Side-Chain Substitutions in a Minibinder for Holo-[Acyl-Carrier-Protein] Synthase

The starting design is an 82-residue minibinder that lies against a largely helical surface of holo-[acyl-carrier-protein] synthase from Desulfomonile tiedjei. None of these binders has been made or assayed; all structures and binding effects are computed.

Target sequence: MILGIGVDLVPVARMKRVLRSRWADRFVSRVFLPEEIVHCKSAPDPAQSYAARFAAKEAMAKALGTGFTRGVGPGNILVAGSEASRPEIILTGRVSELAKDMQIRSIHVSLSHTQETAAAFVVVETV

Starting binder sequence: SMAALQEKLDAVRFAAKMIAYMIKDLNNEELDLLREDIEKSLSTLDYVKRVGGPTGSKEFNEDIARTRKRLNSFLKTIDRLQ

Predicted complex (target, then binder):
């Protein structure tokens, strides 16, 4: 049974602007896990890779229906995999505990992009 | 044009998301710089509201109001952290 659906669009140019700003290190370290950072930095278009993962984290929060509240933060939502593989969302910490309380059984994610925009679509299923 | 105003609004909304994720990890010097950036963003919202508000959709105007409220909330947070 579908518990929630989330979609988010992130302009690559806006992510690129943040990554070039004085806030880049603070933002990146707060939002992305180390393995995501390693992957994004090695990608052909790092800003696009960051934008896609950010969109996925935002879409996941929308699918939960809580946003980033009650300890739900983007650092607890790992977007695993590469552009050549099927991405998946792995929840940790307080977000994992919330998902367990909500009886979430499956999380589906799809990523897509143009040169200008990264998109993520998330479906959350319960029992 | 309304498209240009929507783009300015969307840029400020994205900046607000960035601020939300990092504000509590900033030191006092960084908080001073962030206050300046927030004031610039509020000025941009004031411009967008003044030029686009009268002909903008309900959603457009609600987004401006929500974003302004969020930015003012960050200024209060900076006051508490310093």
């Amino acid at each position: 049974m579908i518990l929630g659906i989330g979609v988010d669009l992130v302009p690559v140019a806006r992510m690129k602007r943040v990554l070039r700003s004085r806030w880049a290190d603070r933002f990146v370290s707060r939002v992305f896990l180390p393995e995501e950072i390693v992957h994004c930095k090695s990608a052909p278009d790092p800003a696009q890779s960051y934008a896609a993962r950010f969109a996925a984290k935002e879409a996941m929060a929308k699918a939960l229906g809580t946003g980033f509240t009650r300890g739900v933060g983007p650092g607890n939502i790992l977007v695993a995999g590469s552009e050549a593989s099927r991405p998946e969302i792995i929840l940790t910490g307080r977000v994992s505990e919330l998902a367990k309380d909500m009886q979430i059984r499956s999380i589906h994610v799809s990523l897509s992009h143009t040169q200008e925009t990264a998109a993520a679509f998330v479906v959350v299923e319960t029992v | 044009s309304m498209a240009a105003l929507q783009e300015k609004l969307d840029a400020v909304r994205f900046a607000a998301k960035m601020i939300a994720y990092m504000i509590k990890d900033l030191n006092n010097e960084e908080l001073d710089l962030l206050r300046e950036d927030i004031e610039k963003s509020l000025s941009t919202l004031d411009y967008v509201k003044r030029v686009g508000g009268p002909t903008g959709s309900k959603e457009f105007n609600e987004d401006i109001a929500r974003t302004r409220k969020r930015l003012n909330s960050f200024l209060k947070t900076i006051d508490r952290l310093q």

The binder's first helix lays Phe14, Met18, Tyr21 and Met22 along a nonpolar stretch of the target that includes Val18, Trp23, Phe27 and Phe54. The following loop and second helix gather around the target's Trp23, while acidic binder residues pair with the target's Arg14, Arg22, Arg26 and Arg30. Each variant is made from, and compared with, the best design so far, called the template.

The first variant has tryptophan in place of Asp10, arginine in place of Lys17 and serine in place of Glu30. In the template, Asp10 grazes the target's Arg14, Lys17 pairs with its Asp8 and Glu58 and rests on its Phe54, and Glu30 meets its Trp23 and Arg26. The predicted result is impaired binding. Trp10 adds no real contact, Arg17 keeps only the Asp8 salt bridge, and Ser30 only hydrogen-bonds to Arg26. The lost charge pairs and packing may be responsible, but no one substitution can be blamed.

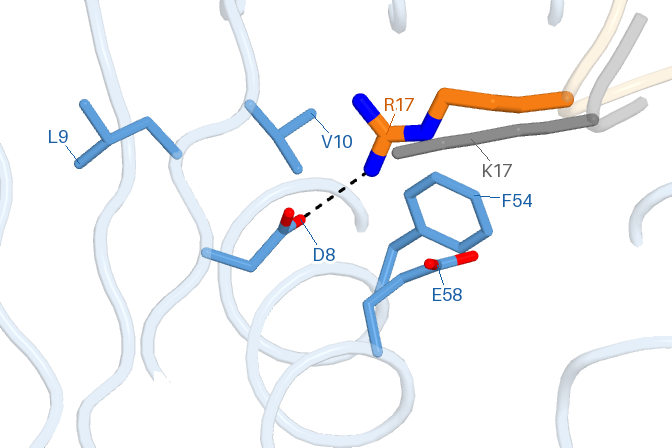
Arginine in place of Lys17 near target Asp8, Phe54 and Glu58, with the old side chain gray, the new one orange and target residues blue. Only one of the repeated predictions is pictured each time, with dashes for its possible hydrogen bonds; a bond that most other predictions lack is treated as absent in the text.

Next comes aspartate alone in place of Glu30, which packs against the target's Trp23 and forms a salt bridge with its Arg26. This neither helps nor hurts predicted binding, and the template stands. Asp30 keeps both interactions, suggesting that a shorter side chain serves here if it retains the charge.

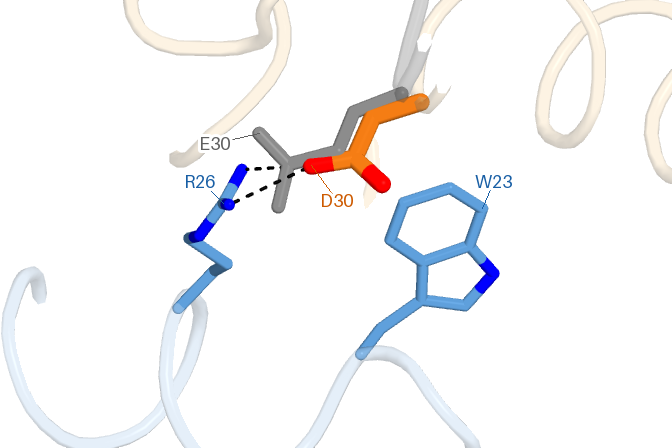
Aspartate in place of Glu30, with target Trp23 and Arg26.

Tyrosine is put in place of Leu34, a second-helix residue lying against the target's Trp23. The computed effect on binding is strongly unfavorable. Tyr34 still touches Trp23, but the binder's Met18 leaves that ring and gains contact with the target's Phe54. The larger side chain may disturb the packing around the tryptophan.

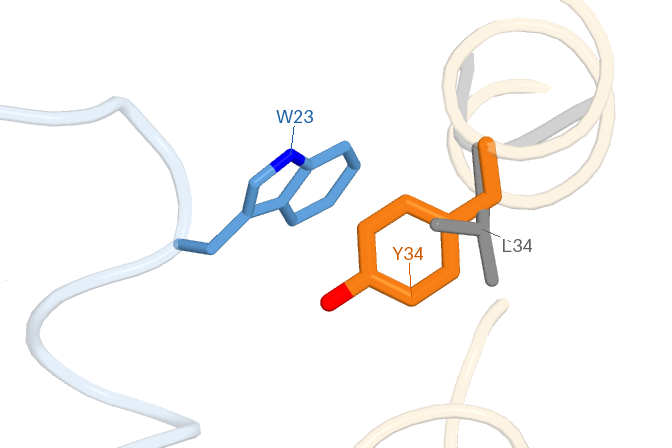
Tyrosine in place of Leu34, with target Trp23.

Another variant combines glutamine in place of Asp10, at the fringe of the target's Arg14, with phenylalanine in place of Leu26, which contacts the target's Trp23 and Arg26 from the loop. Its modelled association is disfavored relative to the template. Both new residues keep their predecessors' partners, so the contacts do not explain the decline.

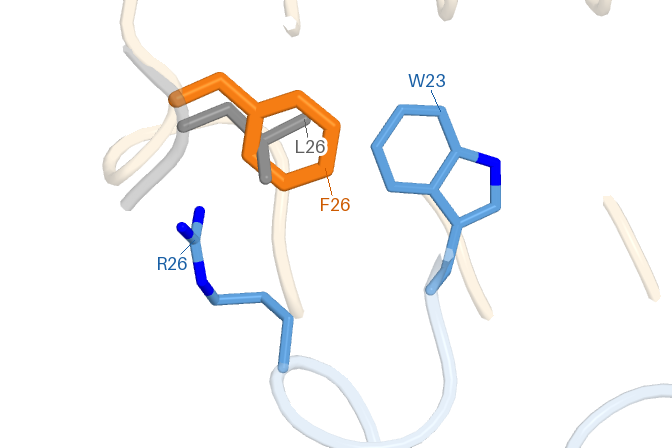
Phenylalanine in place of Leu26, with target Trp23 and Arg26.

Isoleucine is tried in place of Phe14, whose ring sits among the target's Val10, Arg14, Met15, Val18 and Phe54. Predicted affinity worsens sharply. Ile14 reaches only Arg14, so this shorter, branched side chain apparently cannot fill the space the ring occupied.

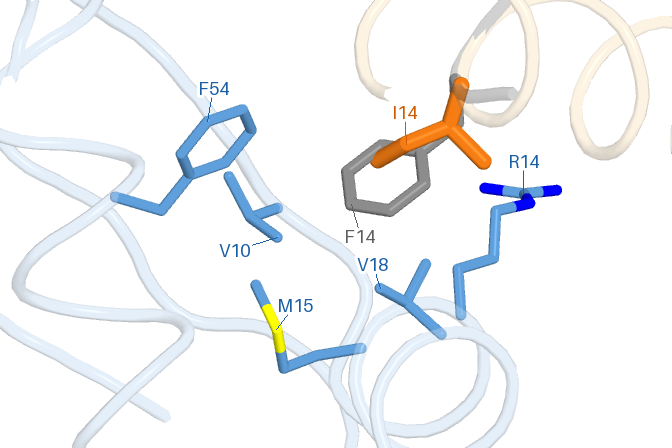
Isoleucine in place of Phe14, with target Val10, Arg14, Met15, Val18 and Phe54.

The binder is then given leucine in place of Phe14, at the same pocket. What follows is a large predicted impairment. Leu14 likewise retains only the target's Arg14. Moving the branch point does not restore the packing, which suggests that the pocket needs reach and shape as well as hydrophobicity.

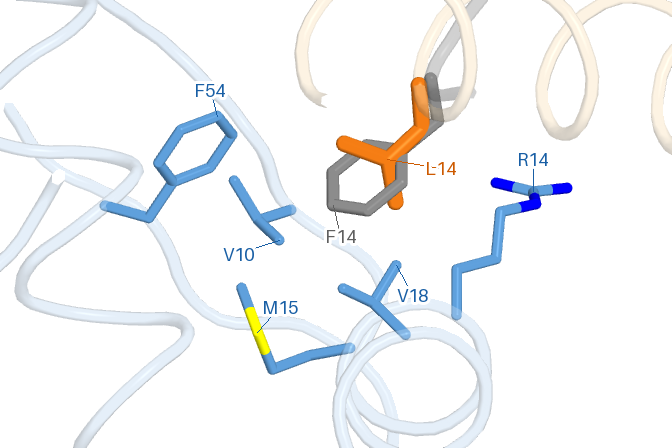
Leucine in place of Phe14, with target Val10, Arg14, Met15, Val18 and Phe54.

Binding is next evaluated for aspartate in place of Met22, which lies on the target's Trp23 and Arg26. The substitution badly hurts predicted binding. Asp22 touches Arg26 without forming a salt bridge and loses Trp23, while the binder's Lys17, Met18 and Tyr21 also give up contacts. A short, charged group is probably a poor cover for this aromatic surface, even with an arginine nearby.

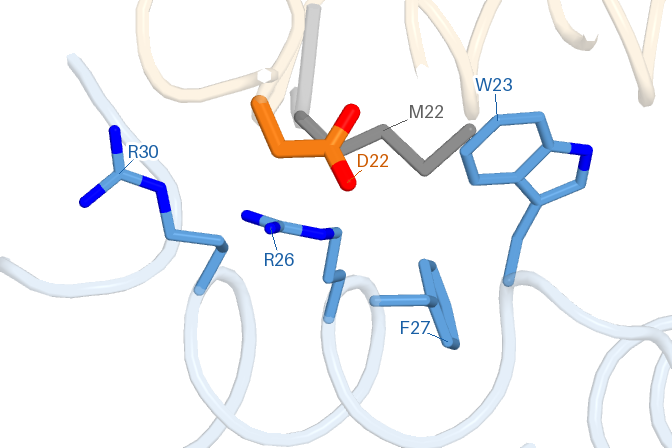
Aspartate in place of Met22, with target Trp23, Arg26, Phe27 and Arg30.

The next variant carries aspartate in place of Glu7 and phenylalanine in place of Tyr21. Glu7 pairs with the target's Arg14. Tyr21 sits among the target's Phe27, Val31, Phe54, Phe68 and Pro74, hydrogen-bonding to its Glu58 and, through backbone, to its Arg30. The computed effect is favorable, and this variant becomes the template. Asp7 keeps the salt bridge and adds a backbone hydrogen bond with Arg14. Phe21 keeps all the packing without either hydrogen bond. A mostly nonpolar pocket may prefer a ring with no hydroxyl to bury, although the two substitutions were made together.

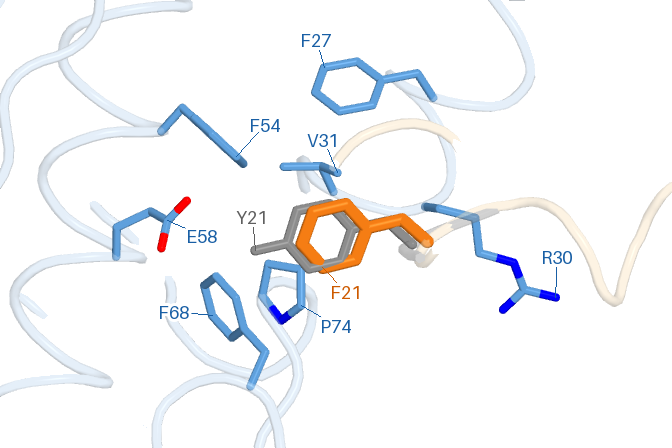
Phenylalanine in place of Tyr21, with target Phe27, Arg30, Val31, Phe54, Glu58, Phe68 and Pro74.

Phenylalanine in place of Met22, on the target's Trp23 and Arg26, is combined with glycine in place of Lys40 and serine in place of Asp46, two second-helix residues with no lasting target contact. Modelled association is favored over the template, and all three are carried forward. Phe22 keeps the methionine's partners and adds the target's Phe27, while Gly40 and Ser46 remain out of contact. Wider aromatic packing is a plausible cause, but indirect effects of the other two cannot be excluded.

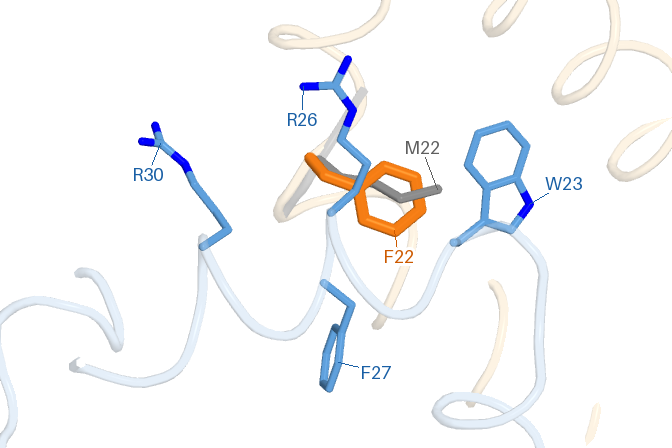
Phenylalanine in place of Met22, with target Trp23, Arg26, Phe27 and Arg30.

Alanine is put in place of Met18, which touches the target's Val18, Trp23 and Phe27. Predicted affinity improves, and Ala18 joins the template. It still meets Val18 and Phe27, though no longer Trp23. Since the gain comes with less contact, a smaller residue may relieve crowding beside the binder's Phe14 and Phe22.

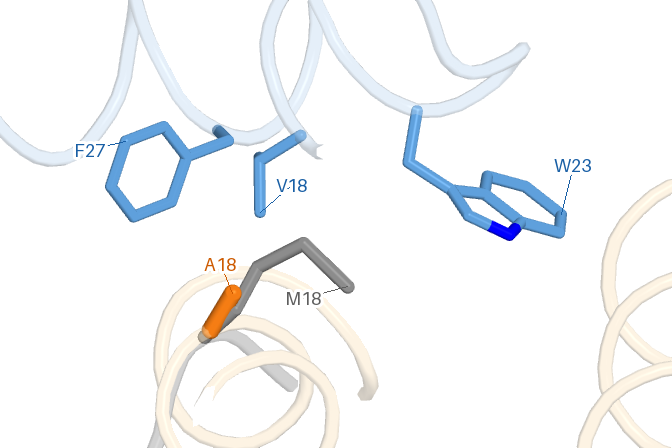
Alanine in place of Met18, with target Val18, Trp23 and Phe27.

The binder now receives aspartate in place of Ala18, against the target's Val18 and Phe27. No net effect on binding is predicted, so alanine stays. Asp18 keeps the packing and forms a salt bridge with the target's Arg14, but the binder's Asp7 loses its bonds to that arginine. One charge pair seems simply to replace another.

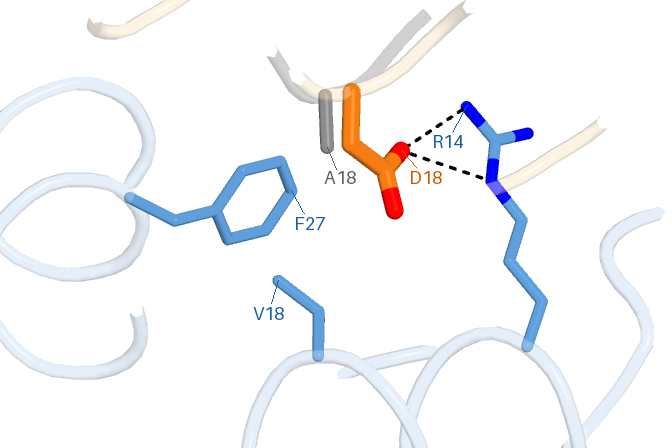
Aspartate in place of Ala18, with target Arg14, Val18 and Phe27.

Binding is evaluated for aspartate in place of both Ala11, which touches the target's Arg14, and Phe21, which fills the pocket around its Phe27, Phe54 and Phe68. The pair greatly hurts predicted binding. Asp11 gains salt bridges with the target's Arg14 and Arg17, but Asp21 has only packing with Val31 and a backbone hydrogen bond with Arg30 on the target. Exposed charge pairs probably cannot repay the cost of emptying an aromatic pocket and putting a charge there.

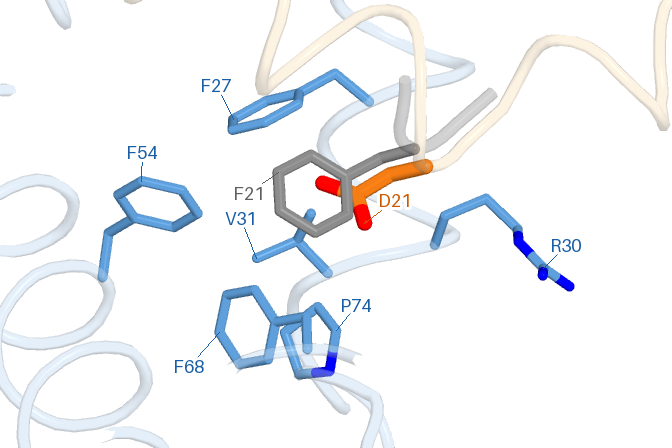
Aspartate in place of Phe21, with target Phe27, Arg30, Val31, Phe54, Phe68 and Pro74.

A further variant has tyrosine in place of Asp7, serine in place of Lys17 and valine in place of Asp25. The original residues form salt bridges with the target's Arg14, Glu58 and Arg30, respectively. The computed effect is strongly unfavorable. Tyr7 only brushes the target's Arg17, Ser17 makes no stable contact, and Val25 merely leans on Arg30. The charge pairs likely matter as a group, though their separate shares are unknown.

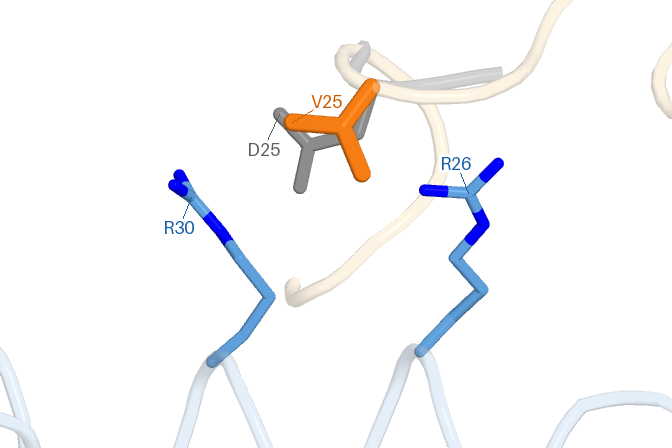
Valine in place of Asp25, with target Arg26 and Arg30.

Aspartate is tried in place of Phe14, the ring enclosed by the target's Val10, Arg14, Met15, Val18 and Phe54. Modelled association is disfavored relative to the template. Asp14 touches Arg14 and pairs with the target's Arg17, but it leaves the nonpolar pocket, and the binder's Asp7 loses its hold on Arg14. The new salt bridge apparently falls short of replacing these interactions.

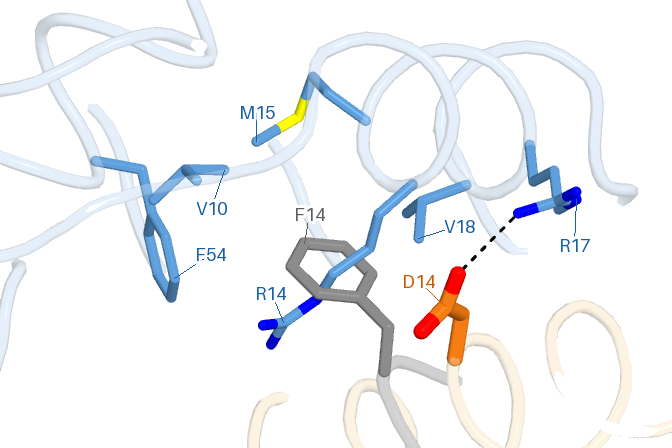
Aspartate in place of Phe14, with target Val10, Arg14, Met15, Arg17, Val18 and Phe54.

Glutamate in place of Asp7 restores the starting residue at a position bound to the target's Arg14 by a salt bridge and a backbone hydrogen bond. Predicted affinity is maintained, and the template keeps aspartate. Glu7 preserves the salt bridge without the hydrogen bond. Either acid seems to serve, which suggests that Phe21 supplied the earlier joint gain, although the template has since changed.

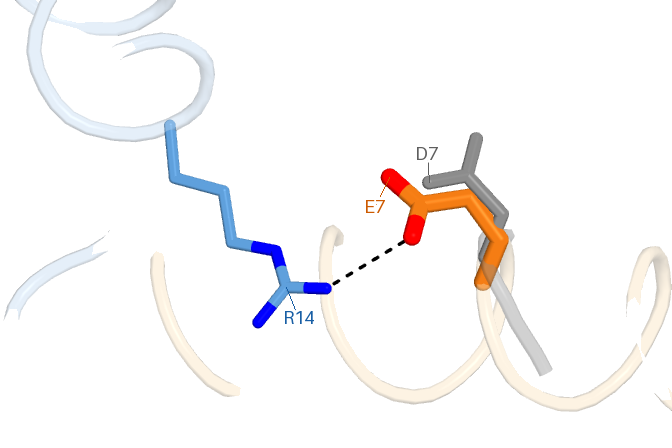
Glutamate in place of Asp7, with target Arg14.

The binder is next changed by methionine in place of Ala11, tyrosine in place of Phe14 and glutamine in place of Asp25. The old residues meet the target's Arg14, its Val18 and Phe54 pocket, and its Arg30, respectively. Impaired binding is predicted. Met11 lies on the target's Arg17, and Gln25 touches Arg30 without a salt bridge. Tyr14 contacts the target's Val10, Pro11 and Arg14 but loses Met15, Val18 and Phe54. The hydroxyl may keep the ring out of the pocket, though the lost charge pair could also contribute.

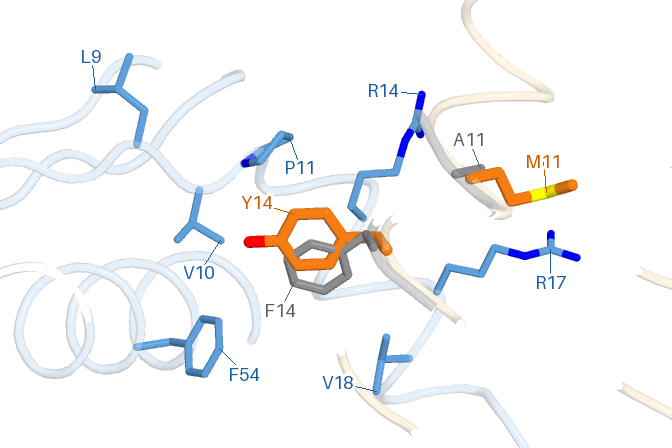
Tyrosine in place of Phe14 and methionine in place of Ala11, with target Val10, Pro11, Arg14, Arg17, Val18 and Phe54.

Binding is evaluated for methionine in place of Phe14, in its pocket beside the target's Val10, together with isoleucine in place of Phe22, on the target's Trp23, Arg26 and Phe27. The combination hurts predicted binding. Met14 keeps most of the pocket but misses Val10, and Ile22 retains the same partners. The binder's Ala11, Lys17 and Leu26 also lose some packing. Flat rings may seat this helix better, but neither substitution is isolated.

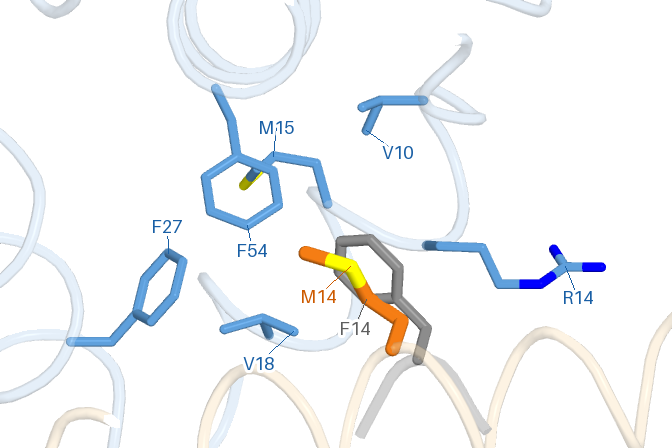
Methionine in place of Phe14, with target Val10, Arg14, Met15, Val18, Phe27 and Phe54.

Tyrosine in place of Leu34, against the target's Trp23, is now examined in the current template. The computed effect is unfavorable, though less so than before. Tyr34 still packs against Trp23, so the contacts offer no explanation. The result in both templates suggests that leucine fits this space better.

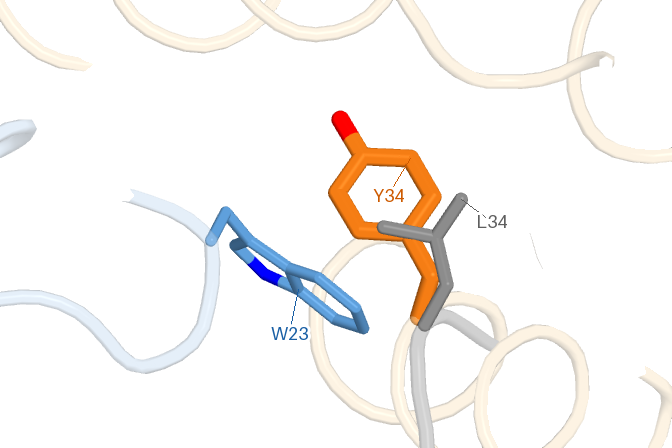
Tyrosine in place of Leu34, with target Trp23.

Tyrosine is also tried in place of Asp37, which forms a salt bridge with the target's Arg22 and a hydrogen bond with its Trp23. Modelled association is disfavored relative to the template. Tyr37 finds no consistent partner, so the loss of these polar interactions is the likely cause.

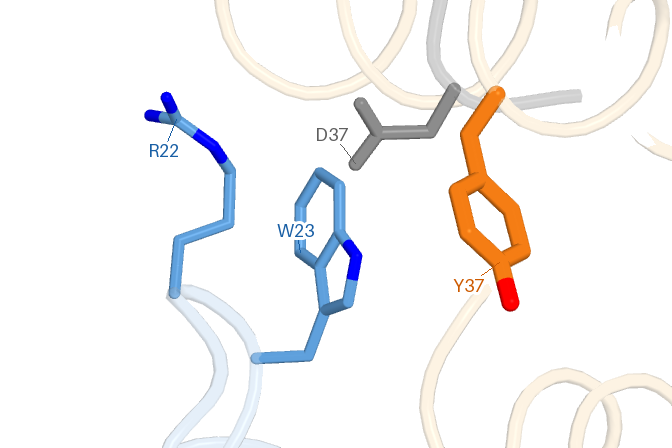
Tyrosine in place of Asp37, with target Arg22 and Trp23.

The best design overall is therefore the template established by the Ala18 substitution. It differs from the start by Asp7, Ala18, Phe21, Phe22, Gly40 and Ser46. It is predicted to bind far better than the starting design, and its interface is modelled with confidence.

Final binder sequence: SMAALQDKLDAVRFAAKAIAFFIKDLNNEELDLLREDIEGSLSTLSYVKRVGGPTGSKEFNEDIARTRKRLNSFLKTIDRLQ

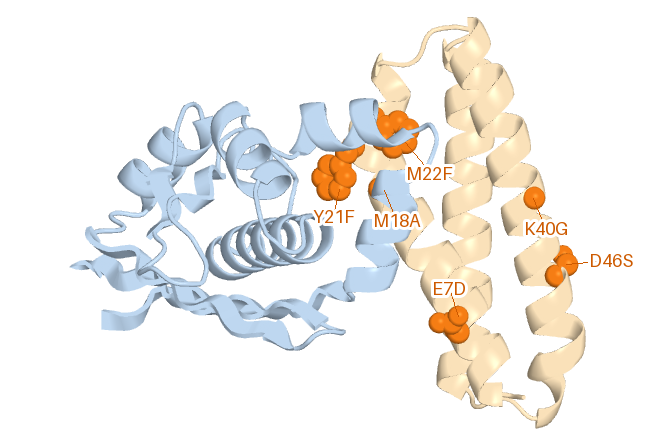
The final complex, with the target pale blue, the binder pale orange and the side chains that differ from the start as orange spheres.

The predictions favor a binder that presents a row of phenylalanines along its first helix. Position 14 fills the pocket around the target's Val10, Met15, Val18 and Phe54, position 21 the pocket around its Phe27, Val31, Phe54, Phe68 and Pro74, and position 22 covers its Trp23 and Phe27. The evidence is most direct at position 14, since the other two rings arrived with companion substitutions. Between them, position 18 does best with a small side chain, and the binder's Leu26, Leu33 and Leu34 complete the packing around the target's Trp23.

Around this core, the predictions favor complementary charges: acids at binder positions 7, 25, 30 and 37 for the target's Arg14, Arg30, Arg26 and Arg22, and lysine at position 17 for its Glu58. Either acid serves at positions 7 and 30. They disfavor branched aliphatic residues at position 14, aspartate at any of the three ring positions, and tyrosine at position 34 or 37. Nor does an added salt bridge bring a predicted gain when it displaces an existing one or comes at the expense of nonpolar packing.